# Reading a series of minibinder variants against malate synthase

The target was malate synthase from Nesterenkonia.

Target sequence: MNAQTSTSIQSSTEPRNESIAGPTEETQSTGITINGITLTAPRAPRQNEVFTADALTFLSTLHREFGTRIAELQAPELQPQRNFAPSPTGRRGSAEEAEASWKALVEQYLVEPPAAFTTPRRLTRTEDRIFSQGEALSAGLVDFALHIQRRARRLVSEGRAPFISLLGIEGEQELEIWQEMFTRAEELVGLPAGTIRAITFSAEQDDAGGAILLQKRAR

Starting binder: MLERLLELLGISKEFLEGAAYINLLVEPIDDDYMRAYVLIIRPDPERGQYNVYLYILLVRIDGDDLEILESKPRTAVIPREEFGLN

Structure prediction before any mutation:
């Protein structure tokens, strides 16, 4: 509910000097807002085919329903006592590298035939190029949502299941959020319950032992 | 970075050419270290399954150089029917 008002700072001809355009950037050269989602990266070819109105609504809905619980995963009691910020490896690349990174994100969803697998980034990492009302979306949420919204119904029409590889899961709370998002995503895109499949690896696996195949309803 | 980690893991090009899915997930720890997950999924049609190979790595970053300090391999089998909706 907090108001996110842009600071009334002077307009300038150099609005995008060193960072991803934020909500305080005065020019709209790279930001577009559709259905409550703002994309701040330089426009990539064919990105409108990925970030359709339906995709943006899907992202916004999942963020609204799960965003607070995802943010709670970073509570001090659930994280090691470290300043675990992406700053050490989040060094800002050149503008060309940032543009190429966004283009690569878009292009992965344009590949045909649709990929059946995705490995979402961690829920606890932000995707700083996609915002809902001033809040950066969870990177894992974005990767999951785009995979399902873009690919799942086409995969199902071919008799295949959309598959999620859940790596690095830390604790039952994070797993519960994923399981609930699977169910909610199926409802939102009109898929039968249990359509989404997942694999994860237990922290207690033996050295070369097996893995736990996480099915949507099995927990 | 993925190609470099695959080389350090000693994973052959032949092994990779048979893969249906190869991906890398990186989690920074601090300035000098990261956790990396290298996932390889290969079809095994003779057994009607997919074989999953996961390498959980602790990687030291020294400028442009990478050094694998720990490698915890994991494997799994996904039966073919788990990928299909019948």
């Amino acid at each position: 509910m907090n108001a996110q008002t842009s600071t009334s700072i002077q307009s300038s001809t150099e609005p995008r000097n060193e960072s991803i355009a934020g909500p305080t950037e005065e020019t709209q050269s790279t930001g577009i807002t559709i259905n409550g989602i703002t994309l701040t990266a330089p426009r990539a070819p064919r990105q409108n085919e990925v970030f359709t109105a339906d995709a943006l609504t899907f992202l916004s809905t999942l963020h609204r329903e799960f965003g607070t619980r995802i943010a709670e995963l970073q509570a001090p009691e659930l994280q090691p006592q470290r300043n675990f910020a992406p700053s050490p490896t989040g060094r800002r690349g050149s503008a060309e590298e940032a543009e190429a990174s966004w283009k690569a994100l878009v292009e992965q969803y344009l590949v045909e035939p649709p990929a059946a697998f995705t490995t979402p980034r961690r829920l606890t990492r932000t995707e700083d190029r996609i915002f809902s009302q001033g809040e950066a979306l969870s990177a894992g949420l974005v990767d999951f949502a785009l995979h399902i919204q873009r690919r799942a119904r086409r995969l199902v029409s071919e008799g295949r299941a959309p598959f999620i590889s859940l790596l690095g899961i830390e604790g039952e709370q994070e797993l519960e959020i994923w399981q609930e998002m699977f169910t909610r995503a199926e409802e939102l895109v009109g898929l039968p319950a249990g359509t989404i499949r997942a694999i994860t690896f237990s922290a207690e696996q033996d050295d070369a032992g097996g893995a736990i195949l996480l099915q949507k309803r099995a927990r | 970075m993925l190609e470099r980690l695959l080389e350090l893991l000693g994973i052959s090009k032949e092994f990779l050419e048979g893969a249906a899915y190869i991906n890398l997930l990186v989690e920074p720890i601090d300035d000098d270290y990261m956790r990396a997950y290298v996932l390889i999924i290969r079809p095994d049609p003779e057994r009607g399954q997919y074989n999953v190979y996961l390498y959980i790595l602790l990687v030291r970053i020294d400028g442009d150089d990478l050094e694998i300090l720990e490698s915890k391999p994991r494997t799994a089998v996904i039966p073919r029917e788990e990928f299909g909706l019948n």

Every structure and every effect on binding described here was a computational prediction, and none was measured.

## 1. Ile29 to Val and Arg74 to Pro

With Ile29 to Val and Arg74 to Pro, the binder's predicted grip was looser than at the start. Position 29 made no steady contact either way. Arg74, in the binder's fourth strand, had rested against target Phe201, whereas proline only grazed target Gly210, and the pose shifted. Proline suits strands poorly and was the likelier culprit, though neither replacement was tried alone.

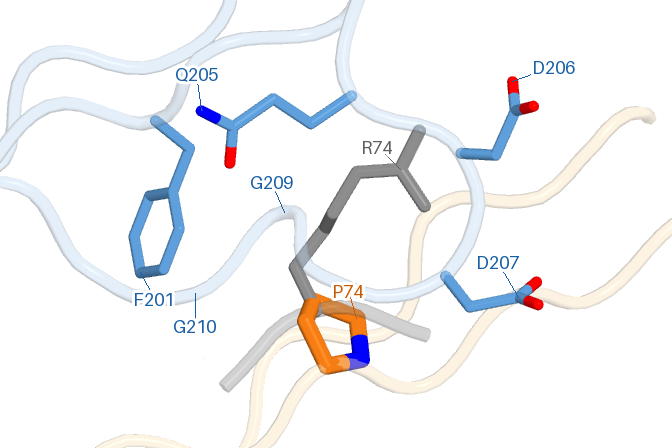
Arg74 to Pro, with the old side chain gray, the new one orange and target residues, including Phe201 and Gly210, blue. In every panel, a dashed line is a polar contact in that particular model; the text follows the consensus of the predictions, so the two can differ.

## 2. Tyr21 to Trp and Leu54 to Arg

Tyr21 to Trp with Leu54 to Arg left predicted affinity about level, and neither was kept. Tryptophan lay against target Ala116 and Phe117, giving up tyrosine's contact with Thr118 and hydrogen bonds to Thr119. Arg54 kept target Phe201 but lost Leu167. As the binder resettled, new contacts may have compensated, including a hydrogen bond from its Tyr37 to target Arg122.

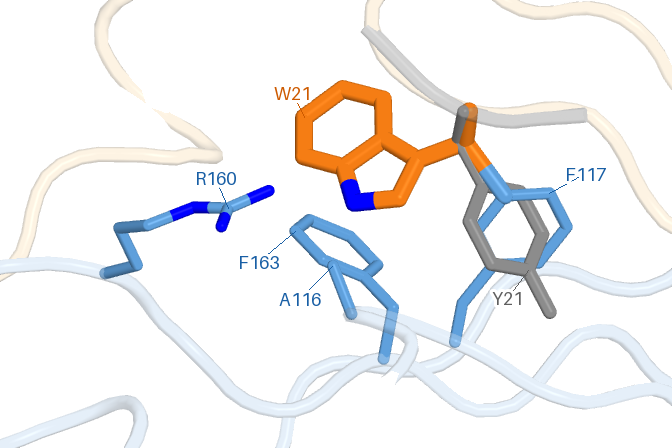
Tyr21 to Trp near target Ala116 and Phe117, with the old binder laid onto the new pose.

## 3. Glu27 to Tyr

In the Glu27 to Tyr candidate, modelled recognition of the target was poorer. This first-strand glutamate had formed a salt bridge with target Arg122. Tyrosine leaned on target Arg122 and Gly168 and hydrogen-bonded to the backbone of Leu167, in a shifted pose. Those contacts apparently could not make up for losing a negative charge beside the arginine.

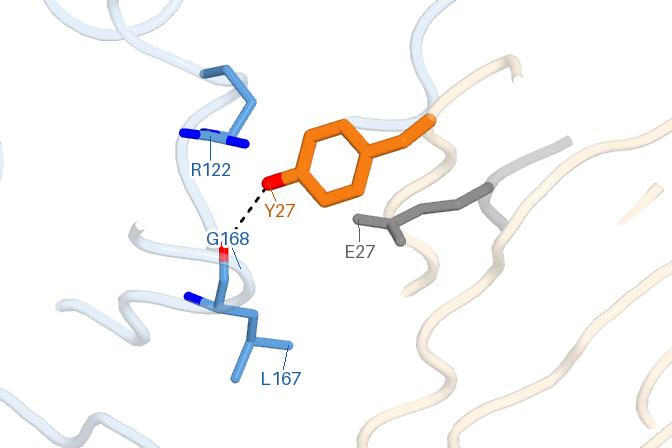
Glu27 to Tyr beside target Arg122, Leu167 and Gly168.

## 4. Asp30 to Ile and Asp31 to Thr

Asp30 to Ile with Asp31 to Thr gave a computed grip neither clearly tighter nor looser, so the start remained the best design so far. These positions, where the binder's first strand ran into a loop, had no lasting target contact before or after, which probably explains the indifference.

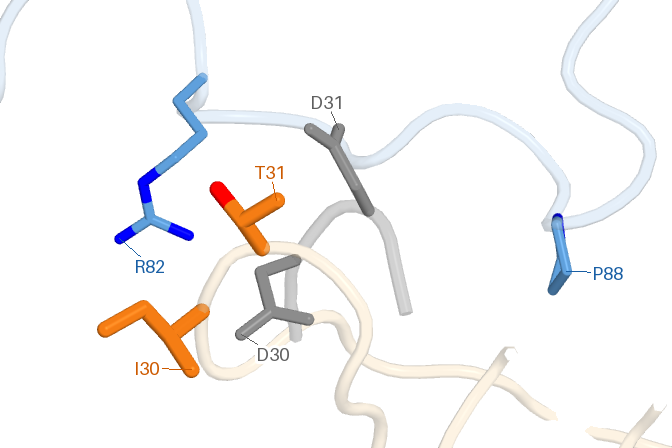
Asp30 to Ile and Asp31 to Thr, shown with target Arg82 and Pro88.

## 5. Leu25 to Phe

Leu25 to Phe sent predicted affinity down. In the first strand, leucine had sat against target Arg121 and Leu167, and phenylalanine kept both while adding Arg122. However, the binder moved, separating its Ala76 from target Ala211 and ending the packing of its Glu82 against target Leu213. The larger ring may have fitted at the expense of the far side of the interface.

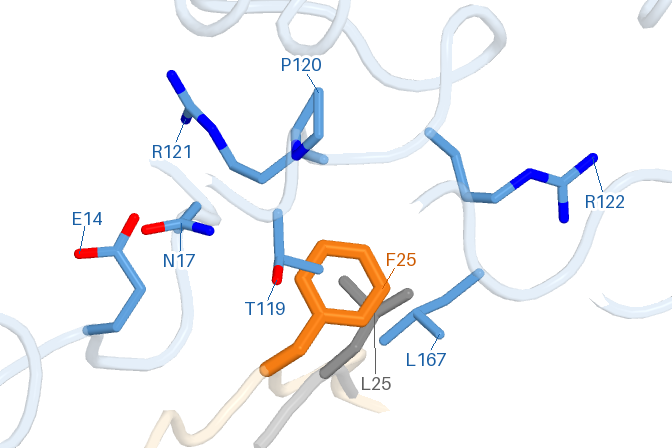
Leu25 to Phe among target Arg121, Arg122 and Leu167.

## 6. Ile78 to Val

With Ile78 to Val, predicted recognition was essentially intact, and the replacement was not carried forward. The fourth-strand isoleucine had touched target Phe163 and Ile199, while the shorter valine only just reached Ile199. A new salt bridge between binder Arg74 and target Asp206 may have offset the lost hydrophobic contact.

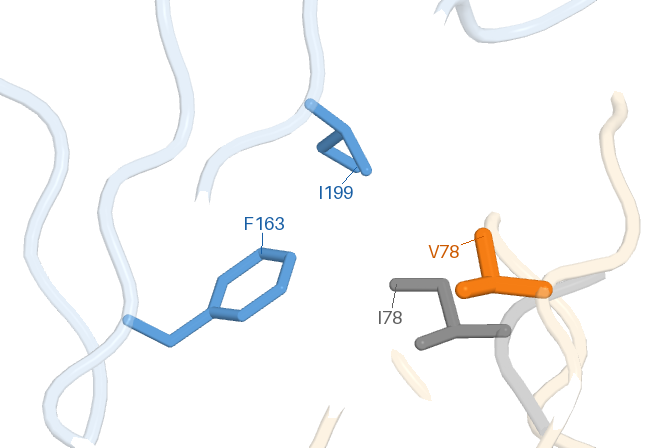
Ile78 to Val next to target Phe163 and Ile199.

## 7. Asp30 to Trp

The Asp30 to Trp candidate's modelled grip was about the same as that of the start, which stayed in place. Although the pose moved, neither residue held a steady contact with the target. Even a large aromatic side chain seemed to find nothing useful here.

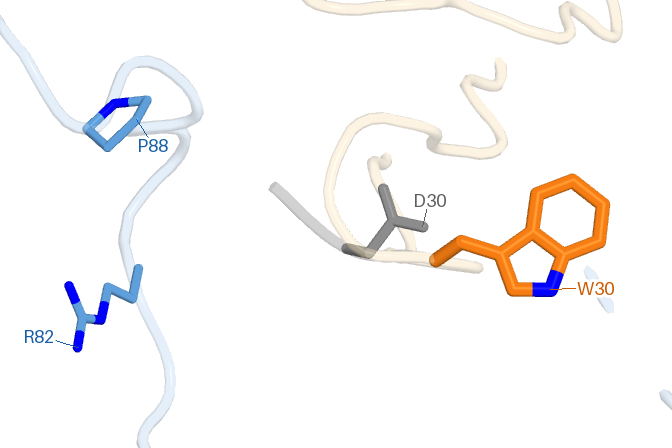
Asp30 to Trp, shown with target Arg82 and Pro88.

## 8. Asn23 to Leu and Glu82 to Asp

Asn23 to Leu with Glu82 to Asp sent computed affinity far down. First-strand Asn23 had only brushed target Thr119, while Glu82, in the binder's tail loop, had formed a salt bridge with target Arg197 and lain against Leu213. The candidate could not be placed reliably on the target, so no new contacts explained the result. A shorter acid might struggle to reach the arginine, but either replacement could have been responsible.

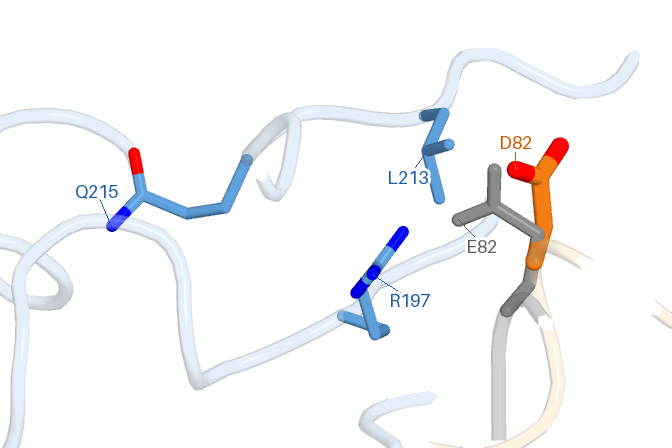
Glu82 to Asp with target Arg197, Leu213 and Gln215.

## 9. Glu27 to Asp and Arg74 to Lys

With Glu27 to Asp and Arg74 to Lys, predicted recognition was far better, and both were carried forward in the best design so far. Glutamate had paired with target Arg122 while sitting near the like-charged Glu170. Aspartate formed salt bridges with both target Arg122 and Arg125. Lys74 only skimmed target Phe201, Ser202 and Gly209, where arginine had rested on Phe201. The added charge pairing looked the likelier explanation, but no candidate separated the two replacements.

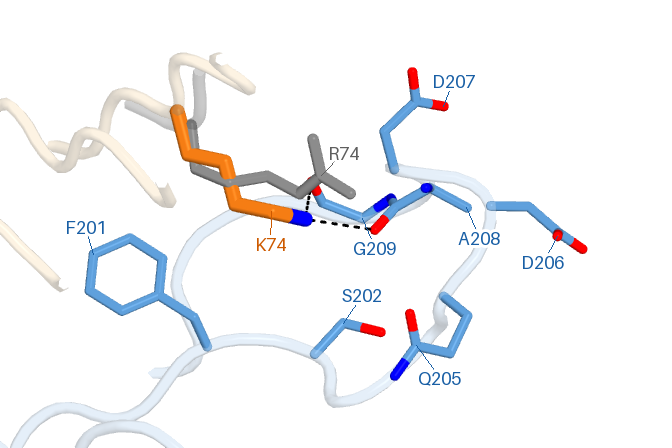
Arg74 to Lys near target Phe201, Ser202 and Gly209.

## 10. Leu85 to Val

Leu85 to Val left the expected grip much as it was, and leucine stayed. Both residues nestled against target Val156, Gly159, Arg160 and Ala161 and made a backbone hydrogen bond with Gly159. The backbone of binder Gly84 also gained a hydrogen bond to target Arg197. This tail position appeared to accept either aliphatic side chain.

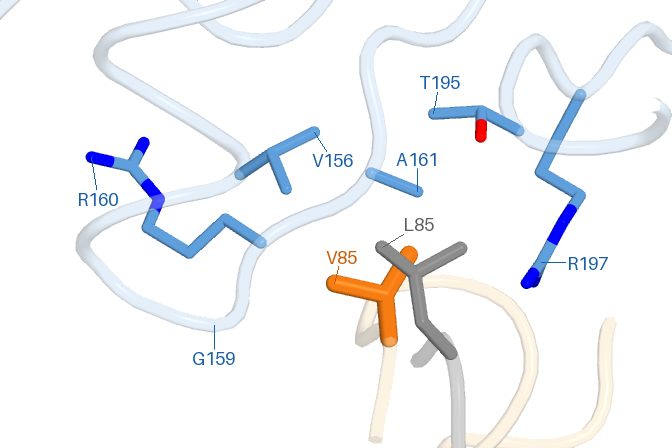
Leu85 to Val beside target Val156, Gly159, Arg160 and Ala161.

## 11. Leu54 to Trp and Ile78 to Leu

For Leu54 to Trp with Ile78 to Leu, predicted affinity fell sharply. Third-strand Trp54 met the same target residues as leucine, Leu167 and Phe201, while Leu78 kept target Ile199 but lost Phe163. The binder shifted, its Tyr21 left target Thr118, and its Phe83 lost a backbone hydrogen bond with target Ala161. Since Val78 had lost Phe163 without evident cost, tryptophan's bulk was a plausible cause, although leucine's different branching could also have mattered.

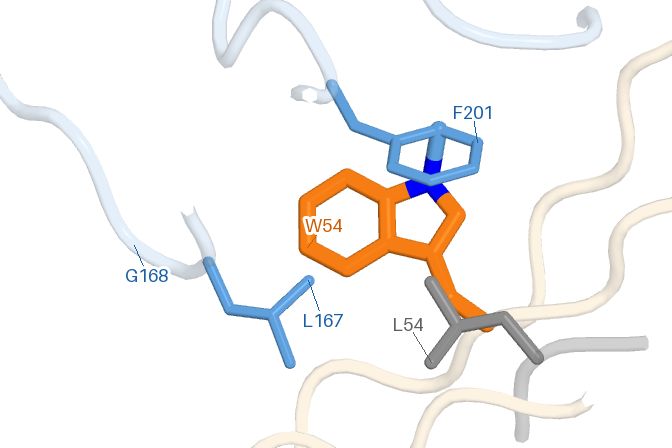
Leu54 to Trp with target Leu167, Gly168 and Phe201.

## 12. Leu39 to Tyr and Val52 to Tyr

With Leu39 to Tyr and Val52 to Tyr, modelled recognition was far poorer. Second-strand position 39 traded target Leu167 for Thr119. Third-strand position 52 kept target Phe201, added Ile199 and Ser165, and hydrogen-bonded to that serine. In the altered pose, the first strand gained contacts with target Thr119, but binder Leu54 lost target Leu167 and binder Tyr37 lost target Gly168. Together the rings may have pushed the sheet off that patch.

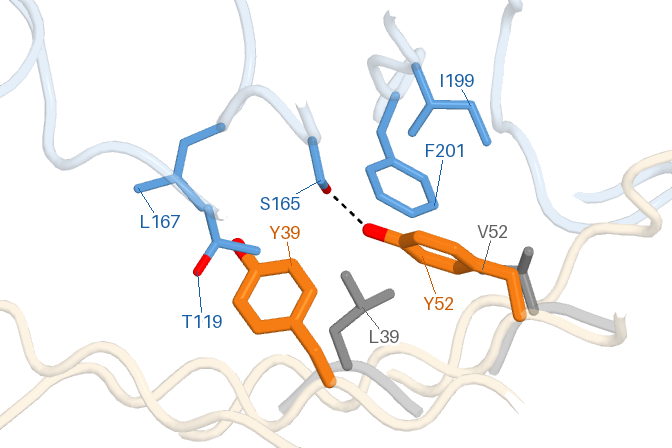
Val52 to Tyr and Leu39 to Tyr among target Thr119, Ser165, Leu167, Ile199 and Phe201.

## 13. Phe83 to Val and Gly84 to Glu

Phe83 to Val with Gly84 to Glu tightened the predicted grip, and this became the best design so far. Valine gave up target Ala116 but retained Phe117, Phe163 and the backbone hydrogen bond with Ala161. Binder Glu84, like the glycine before it, made only glancing contact, while binder Tyr50 now reached target Phe117. A smaller residue at 83 may have made room, or replacing glycine may have steadied the loop; their contributions were not separated.

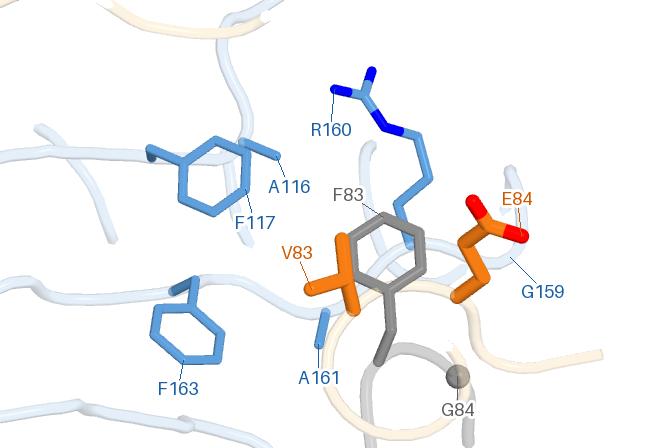
Phe83 to Val and Gly84 to Glu near target Phe117, Gly159, Ala161 and Phe163.

## 14. Met1 to Leu and Asp30 to Gly

Met1 to Leu with Asp30 to Gly left computed affinity roughly flat, and neither was kept. Position 1 had no stable target contact in either form. Binder Asp30 had by now come to lie against target Phe84, whereas glycine merely grazed target Gln81, suggesting that the lost contact mattered little.

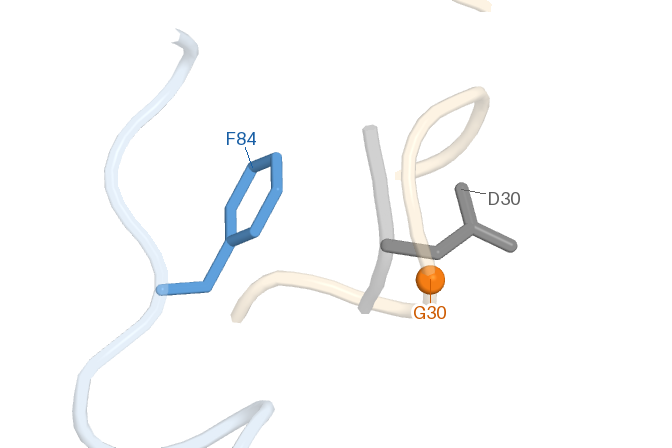
Asp30 to Gly beside target Phe84.

## 15. Leu39 to Ile

In the Leu39 to Ile candidate, predicted recognition was better, and the replacement was kept. Both side chains lay against target Leu167, so the local contacts did not explain the gain. The pose shifted, taking binder Asp27 away from the like-charged target Glu170 and binder Asp30 off target Phe84. Reduced repulsion may have helped, as may isoleucine's preference for strands.

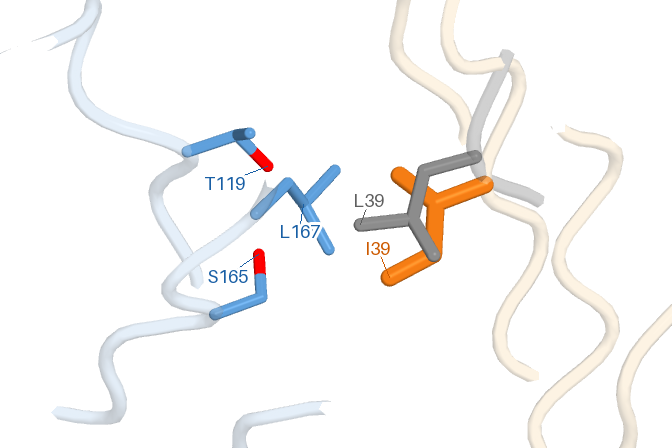
Leu39 to Ile with target Thr119, Ser165 and Leu167.

## What the predictions favored

Candidate 15 was the best overall, with a confidently modelled interface and far better predicted binding than the start. It carried Glu27 to Asp, Leu39 to Ile, Arg74 to Lys, Phe83 to Val and Gly84 to Glu.

Final binder: MLERLLELLGISKEFLEGAAYINLLVDPIDDDYMRAYVIIIRPDPERGQYNVYLYILLVRIDGDDLEILESKPKTAVIPREEVELN

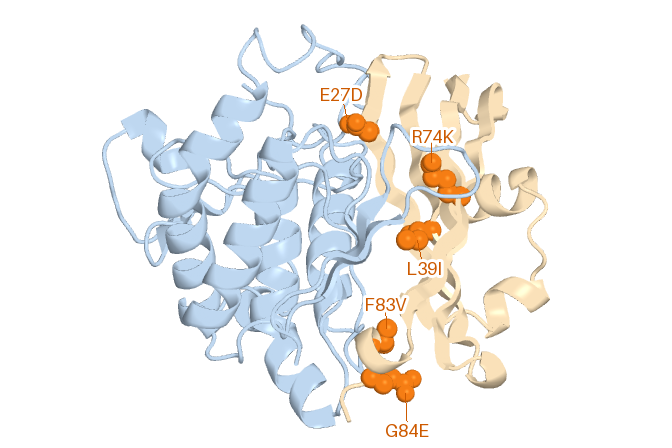
The whole final complex, with the target pale blue, the binder pale orange and side chains that differ from the start as orange spheres.

The predictions favored a hydrophobic face built largely from modest aliphatic side chains. Binder Leu25, Tyr37, Ile39 and Leu54 gathered around target Leu167, and binder Leu54, Lys74 and Ala76 covered target Phe201. Binder Tyr21, Ile41, Tyr50 and Val83 met target Phe117, while binder Ile78 and Val83 met target Phe163.

Around that face, they favored acids opposite the target's arginines: binder Asp27 for Arg122 and Arg125, and binder Glu82 for Arg197. Binder Tyr21 hydrogen-bonded to target Thr119, and the tail's backbone at 83 and 85 paired with target Ala161 and Gly159. Positions 1, 30 and 31 tolerated the replacements tried, and valine was acceptable at 78 or 85.

The predictions disfavored tyrosine in place of the acid at 27 and phenylalanine at 25. On the less direct evidence of paired replacements, they also argued against proline at 74, leucine at 23 together with aspartate at 82, and large aromatic rings at 39, 52 and 54.